# Editing a nanobody against a bacterial ribonuclease H-like protein

The target is a 14.7 kDa ribonuclease H-like protein from bacteria. The binding site spans helices, neighboring strands and a loop near the C-terminus, mixing nonpolar and charged side chains.

Target sequence: MTLTIHIDGAARGNPGPAAFAAVFLQDGQLLLEEKQFVGKTTNNVAEYLALLHALRRAAQMGARRLHIFSDSELLVRQMTGVYQVRDPKLRQLYEQAQELVRQFEEVRLTHVPRKQNRQADKLCNQALDEAERLGLTDHHPS

Starting nanobody: EVQLVESGGGLVQAGGSLRLSCVASGIPLGDSLNAWYRQPPGNERDWVATILPRLTLYADSVKGRFTVSRDNAKNTLYLQMNSLEPEDTATYYCWDFFDQIWGQGTLVTVSS

Backbone model:
């Protein structure tokens, strides 16, 4: 089983309310769309959480080969070994992602412009909008 | 049947401690994203803490006082709450992302 997955992570603030999304396709057919508010963190952490989730869900679905698309240049360059991961929090997420990657026959991670990642970006914003509407954000007037 | 059951709530004086438990059945918690939320009386549900393997995130209002943890052998999520304040009064809910399920909640009341 081979999956194509579009991922996105977003935070509103640095740090701020954050969410991730993943869109799963097989042979161009949509199988699953997921979005999740994760709490207060940074955009880069949210991007890694999207990747970790995509890898875990894909394994649960029985996939053996993945092609993952991300609009995060940092995430793609770190995961493909072009950039070092110096931030301790990102390094722990990076190490988990590398462990999960080894469980598949093949994982390709490709950077795409945001315009080519619109559905994942849209789902991220929906998760953040829903969280704000439901009061799940740590928003306190002073 | 897949369910999450919270327990450990109750009445405690300000400055006290409680440990909440969330026992999962029908699913493994292991590699999932789990979270604690709370709903103060008459208010909307707030995020408290998120746990993944080797990562924890906390709301600013609880950082340093609350600790989330997970025991995979017991399939149980915990929330250790120390230095409790009256503003921590709420019904506390656990959440599992993989199966998109909530627990029924456990009430924590902190008296001044």
């Amino acid at each position: 089983m081979t999956l194509t997955i579009h991922i996105d992570g977003a935070a509103r603030g640095n740090p701020g309310p954050a969410a991730f999304a993943a869109v799963f396709l097989q042979d161009g057919q949509l199988l699953l769309e997921e979005k999740q508010f994760v709490g207060k963190t940074t955009n880069n952490v949210a991007e890694y959480l999207a990747l970790l989730h995509a890898l875990r869900r894909a394994a649960q679905m029985g996939a053996r080969r993945l092609h993952i698309f991300s609009d995060s240049e940092l995430l793609v360059r770190q995961m493909t070994g072009v950039y070092q991961v110096r931030d301790p929090k990102l390094r722990q997420l990076y190490e988990q992602a590398q462990e999960l990657v080894r469980q598949f026959e093949e994982v390709r991670l490709t950077h795409v412009p945001r315009k080519q990642n619109r559905q994942a970006d849209k789902l991220c914003n929906q998760a953040l909008d829903e969280a704000e509407r439901l009061g799940l954000t740590d928003h306190h007037p002073s | 049947e897949v369910q999450l059951v919270e327990s450990g709530g109750g009445l405690v004086q300000a400055g006290g401690s409680l440990r909440l438990s969330c026992v999962a059945s029908g699913i493994p918690l292991g590699d999932s994203l789990n979270a604690w939320y709370r709903q103060p009386p008459g208010n909307e549900r707030d995020w408290v803490a998120t746990i993944l393997p080797r990562l924890t995130l906390y709301a600013d209002s609880v950082k340093g006082r609350f600790t989330v943890s997970r025991d995979n052998a017991k399939n149980t999520l915990y929330l250790q709450m120390n230095s409790l304040e009256p503003e921590d009064t709420a019904t506390y809910y656990c959440w599992d992302f993989f199966d998109q399920i909530w627990g029924q909640g456990t009430l924590v009341t902190v008296s001044s």

Numbering runs sequentially along each chain rather than following an antibody scheme. All structures and binding effects here are predicted by computation, not measured at the bench. Each variant is made from, and compared with, the best design so far, called the current lead. Edits are always to the nanobody.

## F97D

Can aspartate replace F97, a CDR3 residue that rests against target F20, E34, Q36 and H53?

Result: A large predicted loss, with no reliable binding pose. Aspartate probably fails because it removes nonpolar surface and brings a negative charge near target E34.

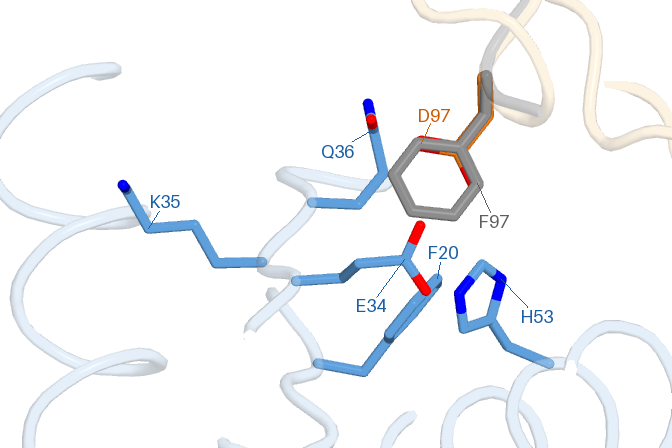
F97D beside target F20, E34, Q36 and H53, with the old side chain gray, the new one orange and target residues blue. Throughout, dashed lines are the polar contacts of just the one model drawn; the text counts only contacts that most of the models share.

## L33T

L33 in CDR1 only grazes target F20 and V38. What happens with a smaller, polar threonine?

Result: The edit is predicted to destabilize the complex greatly, leaving the pose uncertain. Such light contacts hardly explain this, though leucine may also support its own loop.

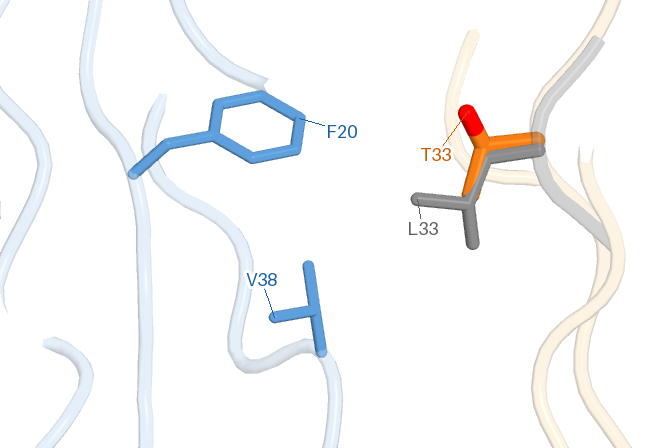
L33T near target F20 and V38.

## L57I and F97M

L57 in CDR2 leans on target T41, while F97 meets target F20, E34, Q36 and H53. How do isoleucine and methionine fare together?

Result: Predicted stability is essentially unchanged, and the current lead stays. M97 keeps all four partners, while I57 merely brushes target V38, K40, T41 and L49. Both edits preserve nonpolar character, although opposing effects could be canceling.

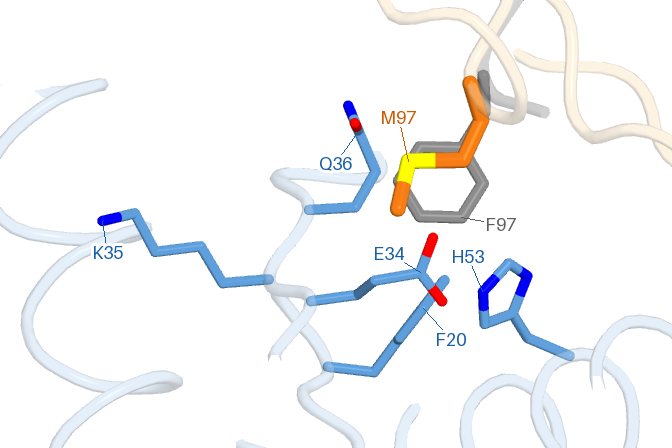
F97M among target F20, E34, Q36 and H53.

## F97L

Does leucine suit the spot that F97 occupies among target F20, E34, Q36 and H53?

Result: A large predicted gain makes this variant the current lead. L97 keeps target F20, Q36 and H53 but no longer reaches E34. A compact hydrocarbon side chain may fit here more comfortably than a rigid ring.

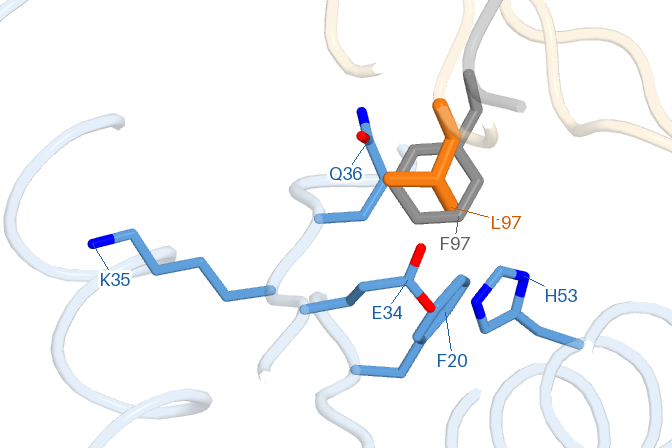
F97L with target F20, E34, Q36 and H53.

## L97K

L97 now contacts target F20, Q36 and H53. What about lysine, given the acidic target E34 nearby?

Result: Lysine is predicted to destabilize the complex severely, and no dependable pose emerges. Together with the aspartate variant, this suggests that the position resists burying a charge of either sign.

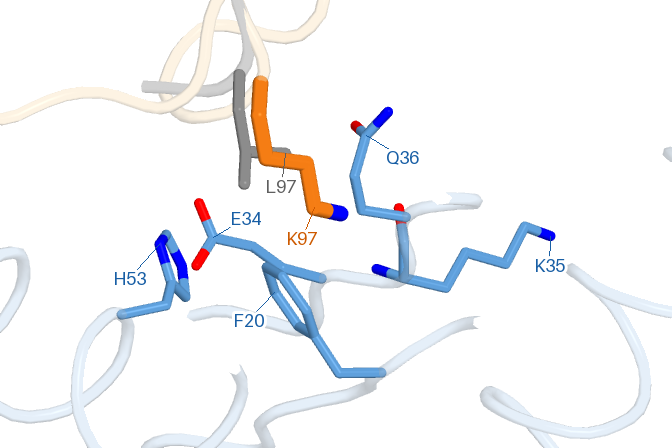
L97K laid onto the current lead's pose, near target F20, E34, Q36 and H53.

## F98M

F98 in CDR3 lies along target H53, R56, R57 and Q60, and its backbone hydrogen-bonds to R57. Can methionine stand in?

Result: There is no appreciable predicted change, so F98 stays. M98 loses target H53 but keeps the other contacts. Elsewhere, new hydrogen bonds, including nanobody Q100 to target E34, may offset the loss of nanobody R54's salt bridge to target E99.

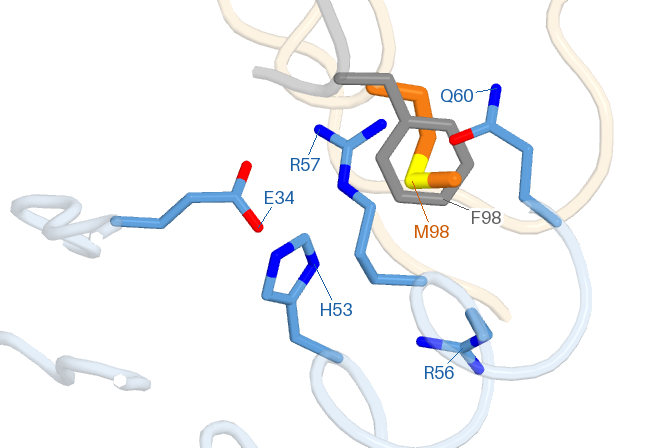
F98M beside target H53, R56, R57 and Q60.

## R54K and F98I

R54 in CDR2 touches target Q96 and pairs with E99, while F98 covers target H53, R56, R57 and Q60. What do lysine and isoleucine do in their places?

Result: The pair brings a large predicted loss. K54 still touches target Q96 but lacks the salt bridge, and I98 retains only the backbone bond to target R57. Either change could be responsible.

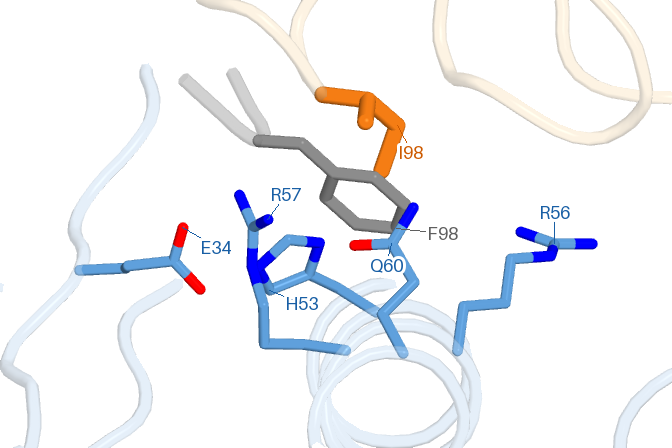
F98I beside target H53, R56, R57 and Q60.

## F98L

How does leucine alone handle F98's contacts with target H53, R56, R57 and Q60?

Result: It is predicted to destabilize the complex substantially. L98 keeps the backbone bond to target R57 but packs only against Q60, and nanobody L33 loses its hold on target F20 and Q36. Leucine probably lacks the reach of phenylalanine or methionine.

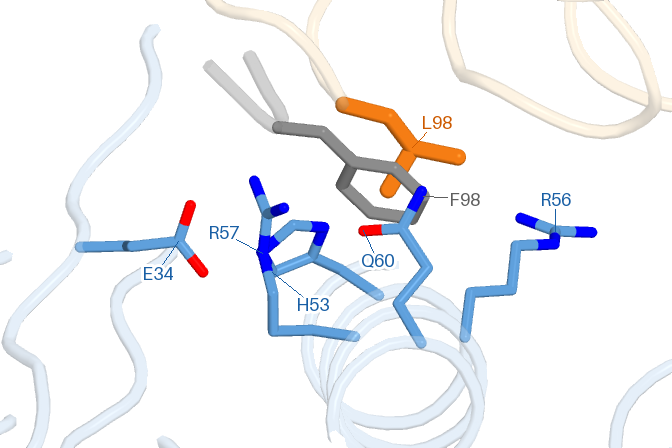
F98L with target H53, R56, R57 and Q60.

## L57R

In the current lead, L57 sits against target V38. Is arginine an option?

Result: The predicted loss is large, with no well-defined pose. A long, positive side chain is likely a poor match for a valine contact with target K40 close by.

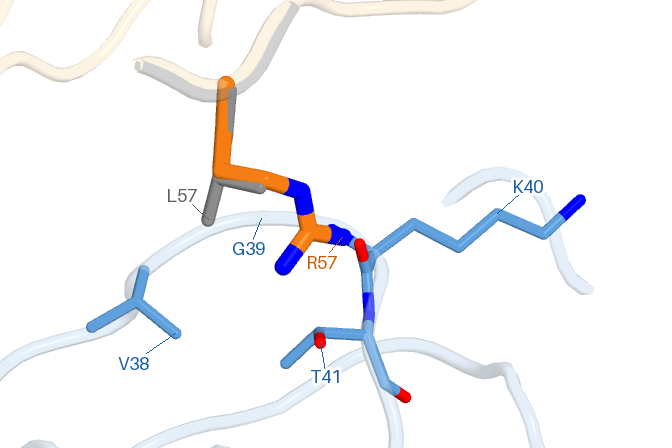
L57R laid onto the current lead's pose, near target V38, G39, K40 and T41.

## L33F

L33 nestles against target F20 and Q36 in the current lead. What does an aromatic ring do there?

Result: Phenylalanine is predicted to destabilize the complex sharply. F33 contacts target L49 and L52 instead, while nanobody D31 and P53 stop packing against target R56. The ring seems to need a different space, disturbing its neighbors.

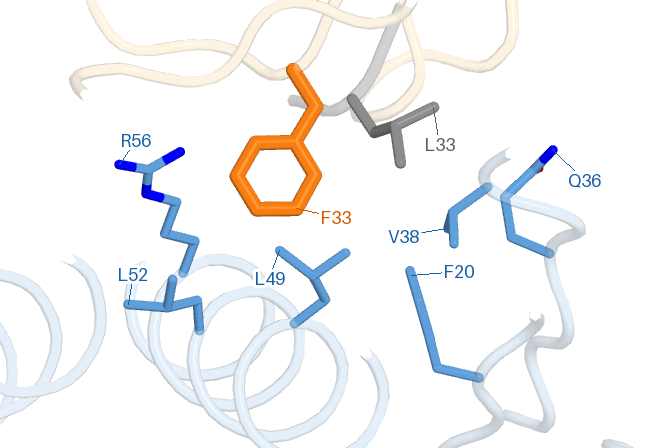
L33F among target F20, Q36, L49, L52 and R56.

## L33I and L52G

L33 meets target F20 and Q36, while the nanobody's L52, in CDR2, lightly contacts target L49 and R56. How do isoleucine and glycine compare?

Result: Together they give a large predicted loss and no trustworthy pose. Isoleucine branches nearer the backbone, and glycine removes a side chain and adds flexibility. Either could unsettle the loops.

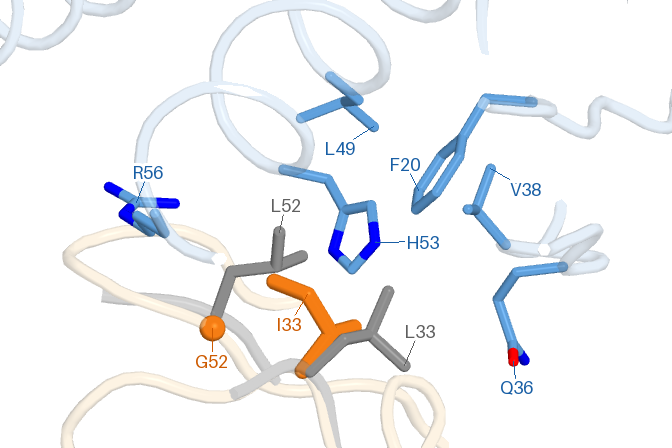
L33I and L52G laid onto the current lead's pose, near target F20, Q36, L49 and R56.

## Q100M

Q100 in CDR3 just skims target E33 and E34. Does a nonpolar methionine matter here?

Result: The edit is predicted to destabilize the complex greatly. M100 makes no lasting target contact, and nanobody D31 no longer packs against target R56. Glutamine may suit this acidic edge better, but the contacts do not explain so large an effect.

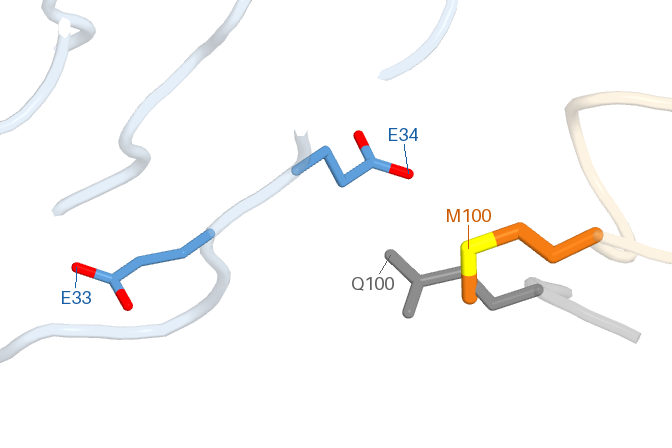
Q100M near target E33 and E34.

## L57A

What follows from trimming L57, which contacts target V38, to alanine?

Result: A large predicted loss follows, and the pose becomes unreliable. Alanine is probably too short to cover the valine. With the arginine and isoleucine variants, this points to a need for a medium-sized nonpolar side chain.

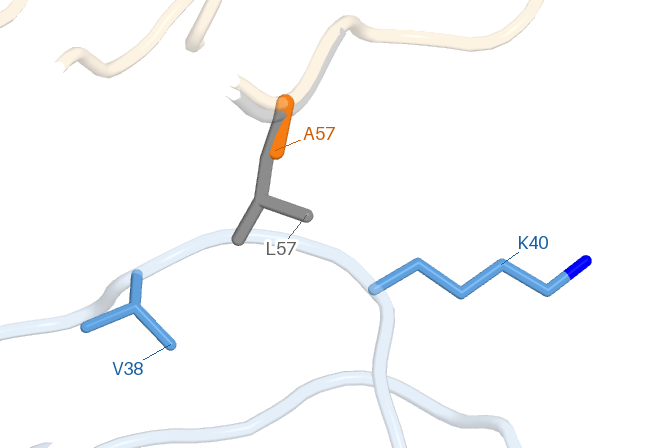
L57A laid onto the current lead's pose, near target V38 and K40.

## T50L

T50 in CDR2 hydrogen-bonds to the backbone of target V38. Can leucine take its place?

Result: The swap is predicted to destabilize the complex heavily, with no convincing pose. Leucine's side chain cannot make that bond, and it may also crowd the target strand.

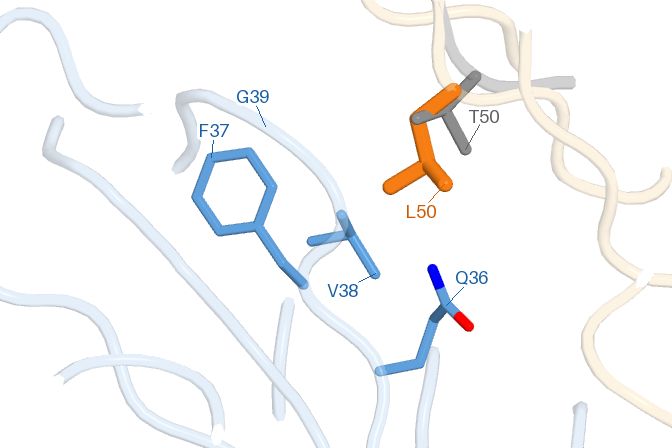
T50L laid onto the current lead's pose, near target Q36, F37, V38 and G39.

## P53A

P53 in CDR2 presses against target R56. What changes when alanine replaces its ring?

Result: Alanine is predicted to stabilize the complex greatly, and this variant becomes the current lead. A53 itself only grazes target R56 and Q96. However, nanobody D31 gains a salt bridge to target R56, and the backbones of nanobody G30 and R54 bond to target R56 and Q96, respectively. Removing proline probably lets the loops settle more favorably.

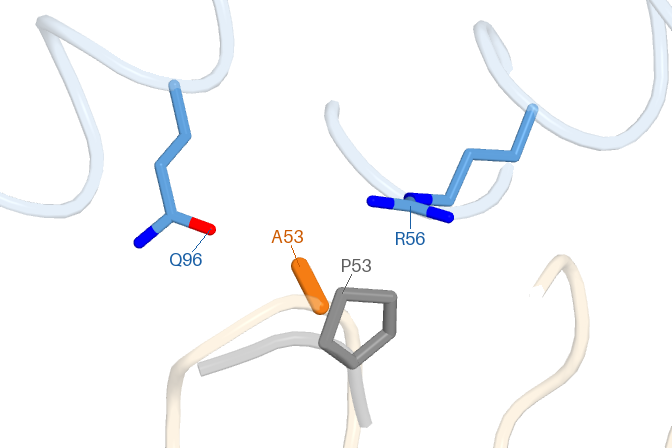
P53A near target R56 and Q96.

## D31E and L55F

D31 in CDR1 now forms a salt bridge with target R56, and L55 in CDR2 rests on target L49 and L93. What do the larger glutamate and phenylalanine do?

Result: A clear predicted gain carries both edits into the current lead. E31 trades the salt bridge for a backbone hydrogen bond to target R56. F55 spreads across target V45, L49, K89, Q92 and L93. Wider nonpolar coverage is a plausible cause, but neither edit is tested alone.

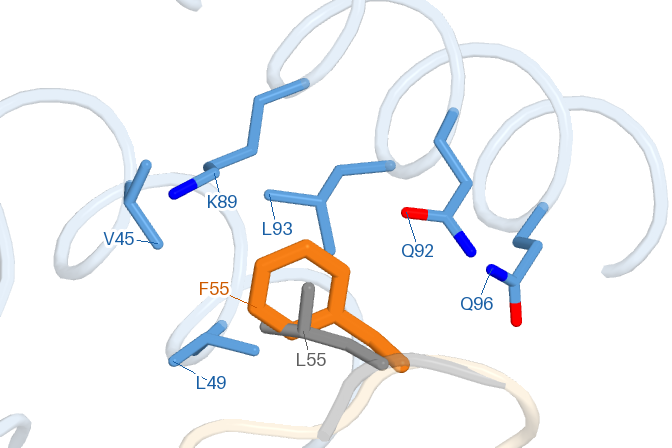
L55F among target V45, L49, K89, Q92 and L93.

## T50N

Can asparagine, also polar, replace T50 where it bonds to the backbone of target V38?

Result: This is a predicted loss. N50 keeps the hydrogen bond and packs against target V38, but nanobody L57 loses contact with that valine. The bond alone seems insufficient, and threonine's compact shape may matter too.

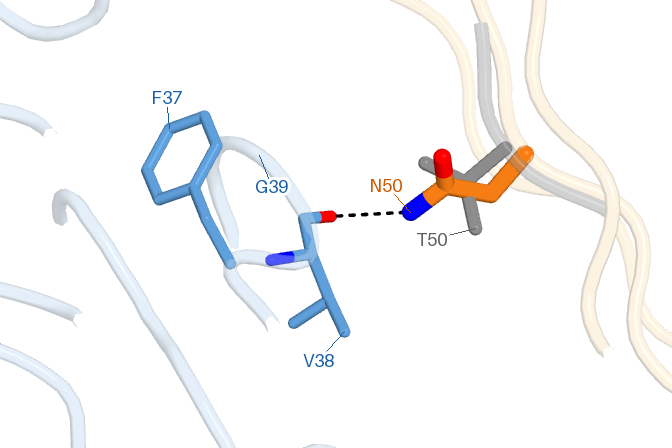
T50N beside target F37, V38 and G39.

## F98L on the updated lead

F98 now lies against target H53, R57 and Q60, with its backbone bonded to R57. How does leucine behave in this setting?

Result: Leucine is again predicted to destabilize the complex, though less severely. L98 touches only target R57, without the backbone bond, and nanobody L97 loses target H53. Shorter reach remains the likely reason.

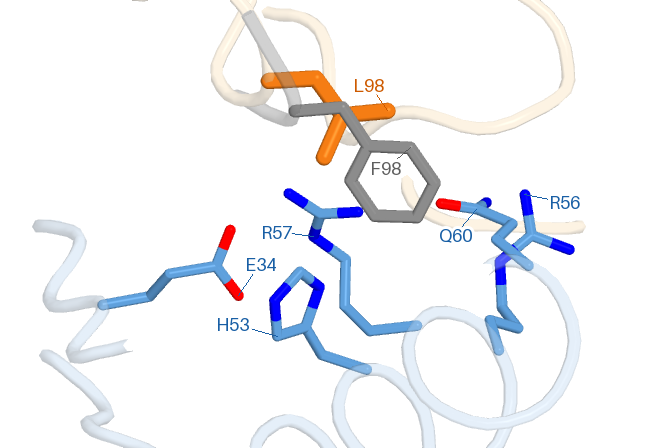
F98L shown with target H53, R56, R57 and Q60.

## The final design

The best design overall carries D31E, P53A, L55F and F97L. It shows a large predicted gain over the start and a confidently modelled interface.

Final nanobody: EVQLVESGGGLVQAGGSLRLSCVASGIPLGESLNAWYRQPPGNERDWVATILARFTLYADSVKGRFTVSRDNAKNTLYLQMNSLEPEDTATYYCWDLFDQIWGQGTLVTVSS

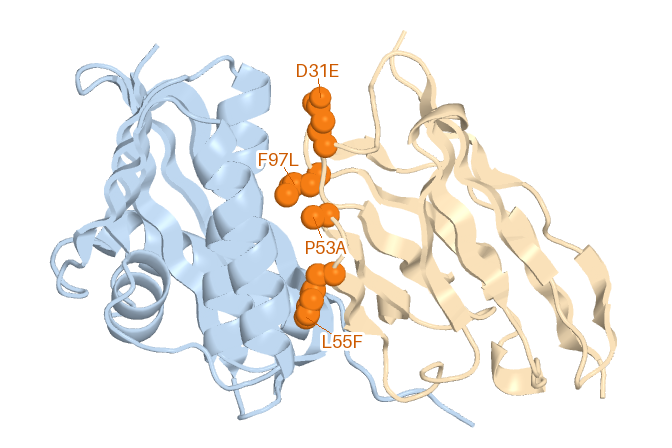
The final complex, with the target pale blue, the nanobody pale orange and side chains that differ from the start as orange spheres.

## What this target wants from a binder

The predictions favor nonpolar side chains of the right shape. Leucines at nanobody positions 33 and 97 share the patch around target F20 and Q36, and a medium-sized one at 57 covers target V38. Position 98 needs reach along the target's H53 to Q60 stretch, supplied by phenylalanine or methionine. Phenylalanine at 55, favored together with glutamate at 31, covers the helical surface around target L49 and L93.

Polar contacts surround these patches. The predictions favor threonine at 50 for bonding to the target V38 backbone, and alanine over proline at 53, apparently helping nearby backbone groups bond to target R56 and Q96. Nanobody R54 pairs with target E99. In the framework, never edited here, W47 covers target F37 through K40 and D60 pairs with target K40.

The predictions argue against charge at 97, arginine or alanine at 57, leucine at 98, and leucine or asparagine at 50. They also disfavor threonine or phenylalanine at 33 and methionine at 100, a reminder that even lightly contacting positions can matter.